# Residue replacements in a nanobody against a MerR family regulator

The target is a MerR family transcriptional regulator from Actinomycetes.

Target sequence: MTAHELTIGEVADRFGLPTHVLRHWEAEGLLRPDRTASTHRRYGTDDLYRIASILNAKEAGLSLPDIRALLTATDPVSRKEVLARQRRLLAERLARTTAALRLVEGAIECTHEDITTCPNYRARVDLRLRESAHVTG

Starting nanobody, numbered sequentially along the chain: EVQLVESGGGLVQPGGSLRLSCAASGYRVSKANVGWYRQAPGKGREFVAAINFNDNIKYADSVKGRFTISRDNSKNTVYLQMNSLRAEDTAVYYCAAPGYDVFLIYYWGQGTQVTVSS

Structure prediction before any mutation:
């Protein structure tokens, strides 16, 4: 008996997850809840922390295999390698998102339409056109 | 509050055996990855062995075949059985575990000295 153990339904409700997701994570080796004598799953505080951290990792863009690798890693070198790969992917995404933001900002300036406020955007179009004509495969 | 406490170190002759214990409180070894690390004088801390919560085990090449890691969930304790000890195994041995979190905070014990000499 412990008042702080939760059923799969209570955990699902608490985290806004379908129960089949929790079962899937168990099958994939991410969770290992305790079982009652009647084989019902029981989730303690340690399981709740793990579930919350899996959700945080998914928000950071980690794949389920990468999350499993982090949770099951038995040495710090293996963990560091997974995290370094994800850092690189996030940095690339940040750079692309930043570039996209600059493009949209330039376009907004053009659509607010003092033509004199668009010279930077026109220069970018011109540069892209020059680059496409100059490309030597 | 998480605490990891190592014990079982001592002085032993080459070829001898020791069993180290890592007793955990505030932390369930059955739900965790628990590892042993060691640090010899003048050297960095190095990985020795670990067991994860799915019962997968890994050993450093230098100890494979001589050391055995195991877990007793009823005592909330992880063991390192060290056989065929050599002078180069002399070090302070640390028990360590990441938290339950994917992105980890590591908890470390205080260390236990193992000395292998004639």
């Amino acid at each position: 008996m412990t008042a702080h153990e939760l059923t799969i339904g209570e955990v699902a409700d608490r985290f806004g997850l379908p129960t089949h997701v929790l079962r899937h994570w168990e099958a994939e080796g991410l969770l290992r809840p305790d079982r009652t004598a009647s084989t019902h799953r029981r989730y303690g505080t340690d399981d709740l922390y793990r579930i919350a951290s899996i959700l945080n990792a998914k928000e950071a863009g980690l794949s389920l295999p990468d999350i499993r690798a982090l949770l099951t890693a038995t040495d710090p070198v293996s963990r560091k390698e997974v995290l370094a790969r994800q850092r690189r992917l996030l940095a690339e995404r940040l750079a692309r998102t930043t570039a996209a933001l600059r493009l949209v900002e330039g376009a907004i300036e053009c659509t607010h339409e003092d033509i004199t406020t668009c010279p930077n955007y026109r220069a970018r179009v011109d540069l892209r056109l020059r680059e496409s004509a100059h490309v030597t495969g | 509050e998480v605490q990891l406490v190592e014990s079982g170190g001592g002085l032993v002759q080459p070829g001898g055996s020791l069993r180290l214990s890592c007793a955990a409180s505030g932390y369930r070894v059955s739900k965790a990855n628990v590892g042993w690390y060691r640090q010899a004088p003048g050297k960095g801390r190095e990985f020795v062995a670990a067991i994860n919560f799915n019962d997968n085990i890994k050993y450093a090449d230098s100890v494979k075949g001589r050391f055995t890691i195991s877990r007793d969930n009823s005592k909330n304790t992880v063991y390192l059985q060290m056989n065929s000890l050599r002078a180069e195994d002399t070090a302070v041995y640390y028990c360590a575990a990441p938290g339950y979190d994917v992105f980890l905070i590591y908890y470390w014990g205080q260390g236990t000295q193992v000395t292998v000499s004639s």

All structures and changes in binding are computational predictions, and none has been confirmed by measurement.

(1) The predicted effect of Phe103→Met, in the binder's CDR3, is that binding gets neither stronger nor weaker. The phenyl ring rests against target Asn56, Ala57, Leu62 and Leu83, whereas methionine only grazes target Arg79 and Leu83. Contacts also shift elsewhere, and gains such as a salt bridge from binder Lys31 to target Asp34 may offset the lost packing. The starting design remains the incumbent, the best design so far.

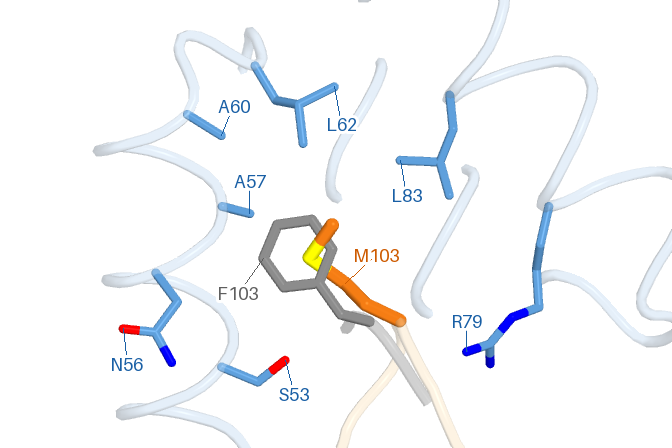
Phe103→Met near target Asn56, Ala57, Leu62 and Leu83, with the old side chain in gray, the new one in orange and target residues in blue. In every panel, a dashed line is a polar contact in that particular model; some don't hold up in repeat predictions, and the text doesn't count them.

(2) The mutant carrying Asn33→Leu in CDR1 and Phe53→Val in CDR2 is predicted to bind less tightly than the incumbent. Leucine touches target Thr72 but cannot reproduce the asparagine's hydrogen bonds to the backbone of target Leu71 and Ala73. Valine keeps a backbone hydrogen bond to target Arg32 but gives up the ring's packing against target Leu30, Arg32, Arg50, Leu71 and Thr72. Either loss could be responsible, and neither replacement is kept.

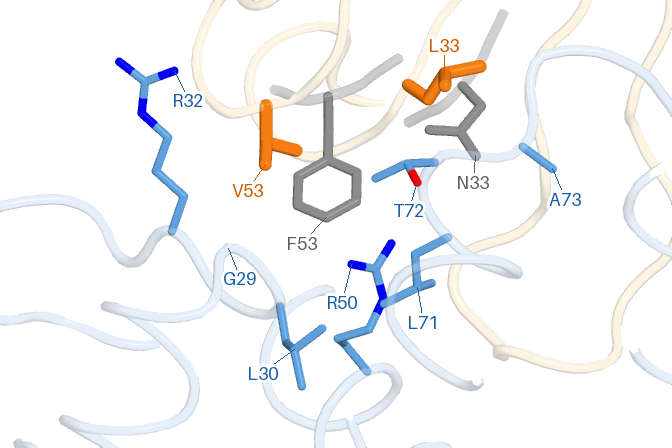
Asn33→Leu and Phe53→Val with target Leu30, Arg32, Arg50, Leu71, Thr72 and Ala73.

(3) With Pro98→Asn in CDR3, computed affinity for the target improves. Proline makes no steady contact, and asparagine only brushes target Ala73 and Arg79, so direct contacts explain little. The neighbouring binder Gly99 gains a backbone hydrogen bond to target Arg50, which suggests that removing the rigid proline lets the loop settle more favorably. This mutant becomes the incumbent.

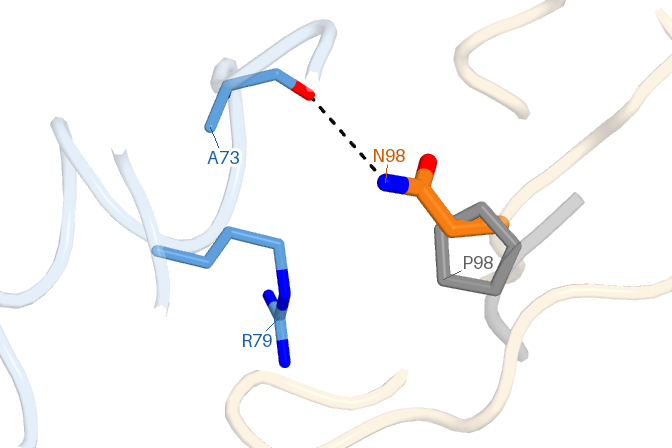
Pro98→Asn with target Ala73 and Arg79.

(4) The expected effect of Lys31→Tyr in CDR1 is weaker binding. Lysine forms salt bridges with target Asp34 and Asp47 and a hydrogen bond to the backbone of target Arg32. Tyrosine packs into the same area and hydrogen-bonds to target Asp47, but a neutral ring probably serves this acidic patch less well than a positive charge. The incumbent stands.

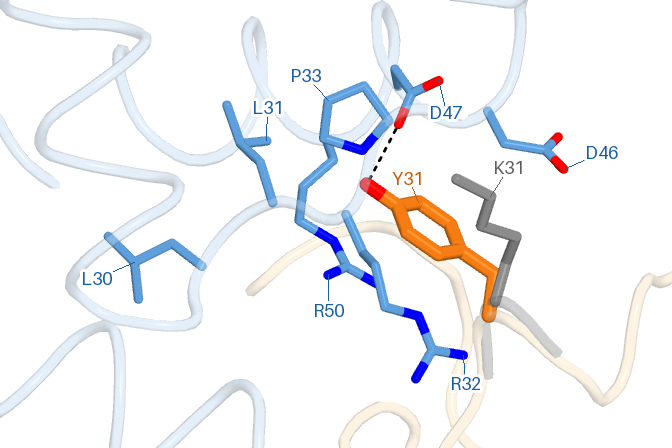
Lys31→Tyr with target Arg32, Asp46, Asp47 and Arg50.

(5) The Arg28→Lys mutant, altered in CDR1, is predicted to bind about as tightly as the incumbent. Arginine forms salt bridges with target Asp34 and Asp46, while lysine makes only slight contact with the latter. These bridges therefore seem dispensable, at least while a positive charge stays near the acidic patch. The incumbent keeps Arg28.

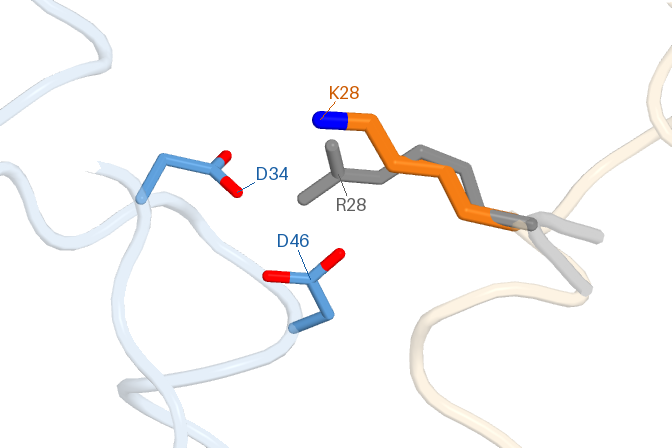
Arg28→Lys with target Asp34 and Asp46.

(6) With Arg28→Pro, modelled affinity worsens. Proline has no lasting contact with the target, and hydrogen bonds from binder Lys31 to target Arg32 and from binder Tyr100 to target Arg50 disappear. Because lysine also loses the arginine's salt bridges without penalty, the likelier causes are the missing charge or a constraint that proline places on CDR1. The replacement is discarded.

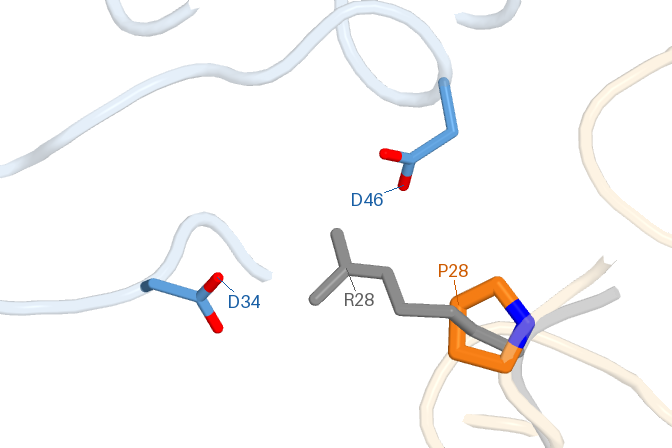
Arg28→Pro with target Asp34 and Asp46.

(7) The predicted effect of Lys31→Glu in CDR1 is that binding weakens. Glutamate finds a salt bridge with target Arg50, but it forfeits those of lysine and brings a negative charge close to target Asp46 and Asp47. Repulsion is a plausible cost, and together with the tyrosine mutant this points to a preference for a cation here. Lys31 stays in the incumbent.

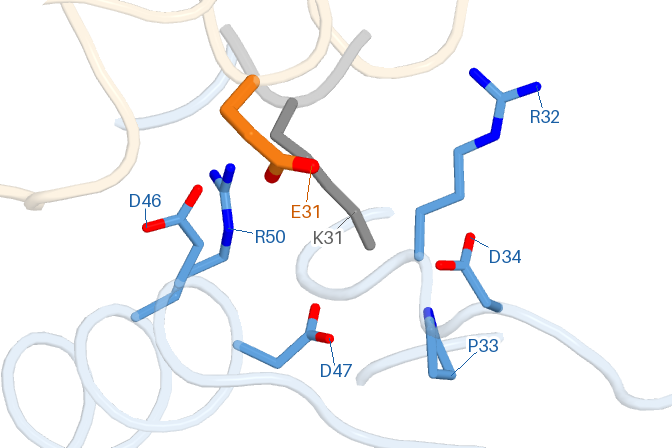
Lys31→Glu with target Asp34, Asp46, Asp47 and Arg50.

(8) The mutant combining Arg28→Gly in CDR1 with Phe53→Asn in CDR2 is predicted to bind far less tightly than the incumbent. Glycine removes the salt bridges to target Asp34 and Asp46. The small, polar asparagine retains only the backbone hydrogen bond to target Arg32, abandoning the surface around target Leu30 and Leu71 that the ring covers. Losing charge and nonpolar packing together may explain the size of the drop, though their shares cannot be separated. Both replacements are dropped.

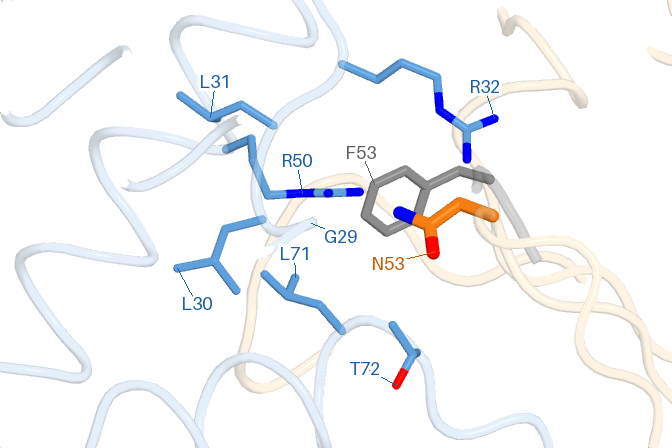
Phe53→Asn with target Leu30, Arg32, Arg50, Leu71 and Thr72.

(9) With Asn98→Lys and Asp101→Tyr, both in CDR3, computed affinity declines. Lysine gains a hydrogen bond to the backbone of target Leu70, and tyrosine lies against target Ser53 just as aspartate does. However, binder Val102 loses its backbone hydrogen bond to target Arg79, and binder Tyr106 loses its packing against target Pro76. One or both larger side chains may displace the loop. The incumbent is unchanged.

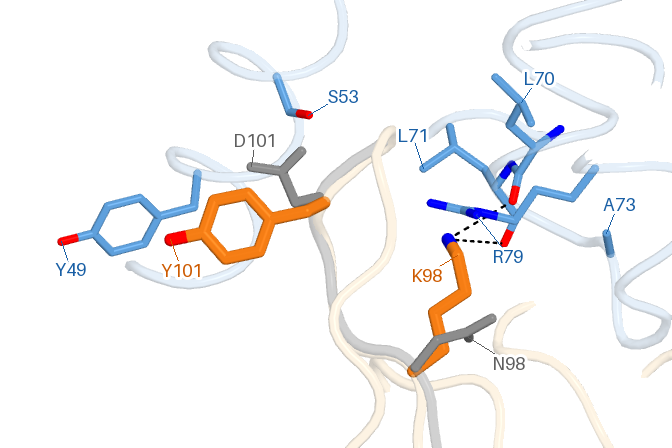
Asn98→Lys and Asp101→Tyr with target Ser53, Leu70, Ala73 and Arg79.

(10) The expected effect of Asn54→Leu in CDR2 with Tyr106→Phe in CDR3 is stronger binding. Leucine trades a hydrogen bond to the backbone of target Gly29 for packing against target Gly29 and Arg32. Phenylalanine gives up a hydrogen bond to the backbone of target Asp75, keeps the ring against target Asp75, Pro76 and Arg79, and adds target Thr74. Both exchange a polar group, which is costly to strip of water, for nonpolar contact, and either could supply the gain. This mutant becomes the incumbent.

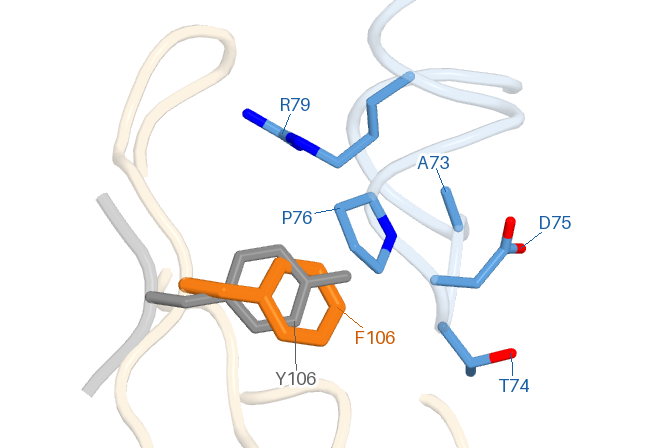
Tyr106→Phe with target Thr74, Asp75, Pro76 and Arg79.

(11) The mutant with Phe53→Asp in CDR2 and Phe103→Arg in CDR3 is predicted to bind much less tightly than the incumbent. It cannot be placed reliably on the target, so its contacts are unknown. The original rings cover target Leu30 and Leu71 at one site and target Ala57, Leu62 and Leu83 at the other. Charged groups presumably suit such surfaces poorly, although neither replacement is tested alone. The incumbent retains both phenylalanines.

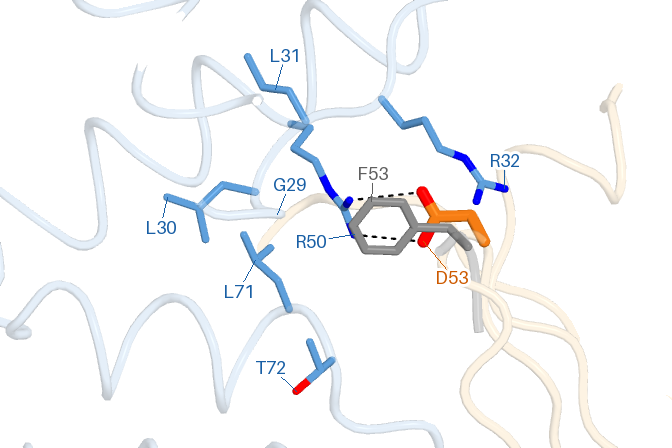
Phe53→Asp with target Leu30, Arg32, Arg50, Leu71 and Thr72.

(12) With Asn52→Pro in CDR2, modelled affinity worsens. Asparagine only skims target Thr72 and Thr74, and proline skims Thr74 alone. The cost appears indirect, perhaps through a reshaped loop: binder Phe53 loses contact with target Leu30 and Leu71, and binder Asn33 loses its hydrogen bond to target Ala73. Extra packing by binder Leu54 evidently does not compensate, and the replacement is not kept.

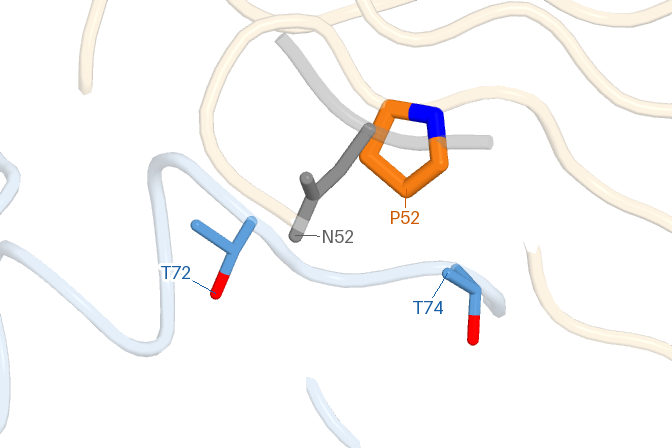
Asn52→Pro with target Thr72 and Thr74.

(13) The predicted effect of Asn56→Glu in the binder's CDR2 with Leu104→Gly in CDR3 is that binding strengthens. Where asparagine has no stable partner, glutamate forms a salt bridge with Arg68 on a target helix. Glycine preserves the backbone hydrogen bond to target Arg79, which needs no side chain. The new charge pair is the more visible explanation, but glycine may also ease the loop's fit. Both replacements enter the incumbent.

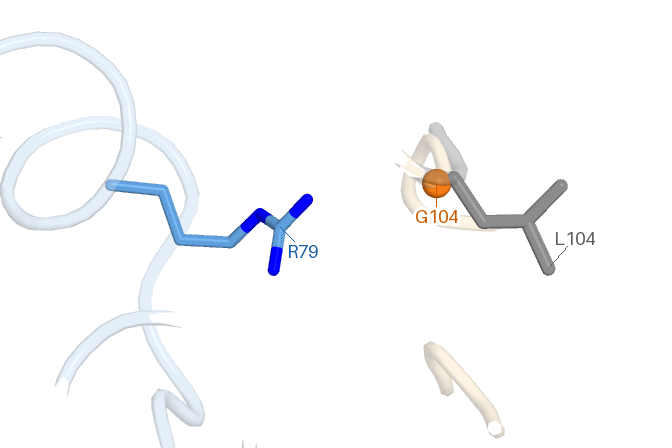
Leu104→Gly with target Arg79.

(14) The Asn52→Arg mutant, altered in CDR2, is expected to bind less tightly than the incumbent. Arginine keeps the contact with target Thr72 and adds a hydrogen bond to its backbone. Meanwhile binder Phe53 loses its contact with that threonine, and binder Gly99 loses its hydrogen bond to target Arg50. As with proline at this position, disturbance of the adjacent ring may outweigh any gain. The incumbent keeps Asn52.

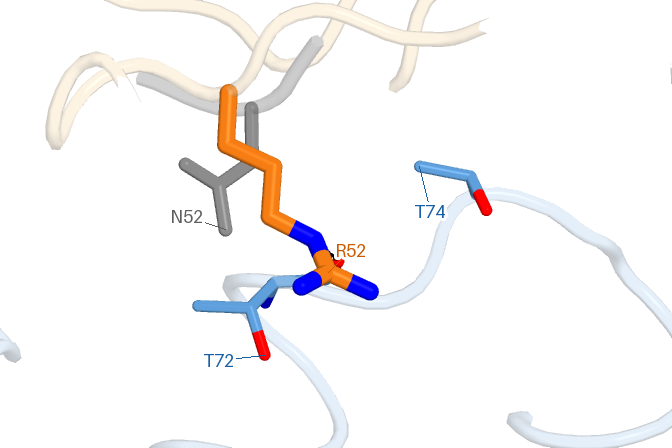
Asn52→Arg with target Thr72 and Thr74.

(15) With Asn98→Gly and the reversion Gly104→Leu, both in CDR3, computed affinity falls. Binder position 98 loses its light contacts with target Leu70, Ala73 and Arg79, and position 104 loses its backbone hydrogen bond to target Arg79. Binder Phe106 also comes away from target Asp75 and Pro76. This suggests a shift of the loop that cannot be assigned to either replacement alone. The incumbent stands.

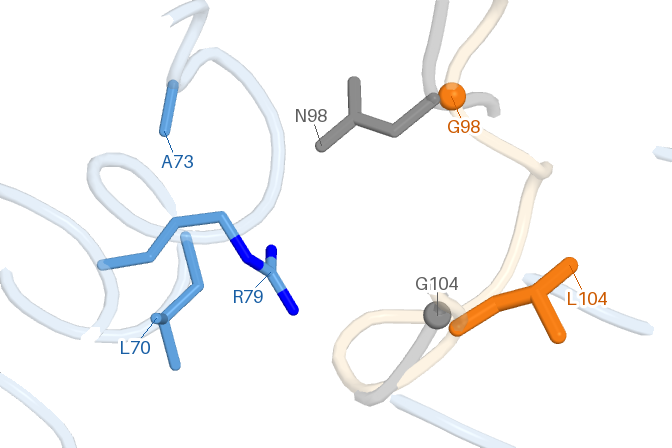
Asn98→Gly and Gly104→Leu with target Leu70, Ala73 and Arg79.

The best design overall is mutant 13, which carries Asn54→Leu, Asn56→Glu, Pro98→Asn, Leu104→Gly and Tyr106→Phe. It is predicted to bind far more tightly than the starting nanobody, and its interface is modelled with confidence.

Final sequence: EVQLVESGGGLVQPGGSLRLSCAASGYRVSKANVGWYRQAPGKGREFVAAINFLDEIKYADSVKGRFTISRDNSKNTVYLQMNSLRAEDTAVYYCAANGYDVFGIFYWGQGTQVTVSS

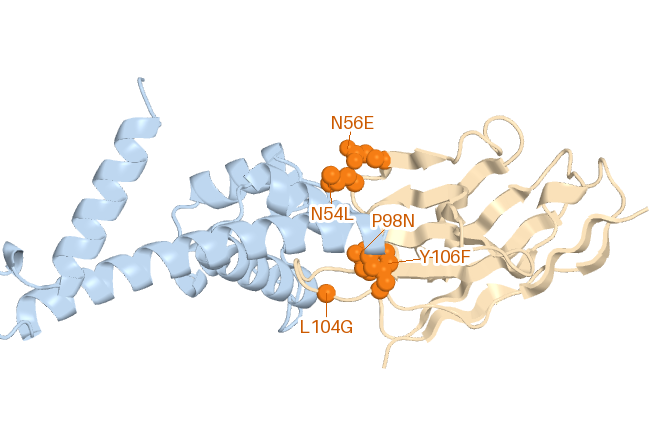
The final complex, with the target in pale blue, the binder in pale orange and the side chains that differ from the start as orange spheres.

Against this target, the predictions favor a binder that matches local charge and covers the nonpolar patches. In CDR1 they favor a positive side chain at position 31, facing target Asp34 and Asp47, and either arginine or lysine at 28. In CDR2 they favor phenylalanine at 53, spanning target Leu30 and Leu71, with asparagine beside it at 52. Every mutant lacking that ring fares worse, although each carries a second replacement. Leucine at 54 and a glutamate at 56 that reaches target Arg68 belong to favored pairs, with phenylalanine at 106 and glycine at 104 respectively.

In CDR3, asparagine is preferred to proline at 98. Binder Val102, which is never varied, and Phe103 provide nonpolar contact with the target's helices, and methionine is tolerated at 103. The predictions argue against tyrosine or glutamate at 31, proline at 28, proline or arginine at 52, and charges placed at 53 and 103 together. They also disfavor gaining a hydrogen bond at the expense of existing salt bridges or neighbouring aromatic packing.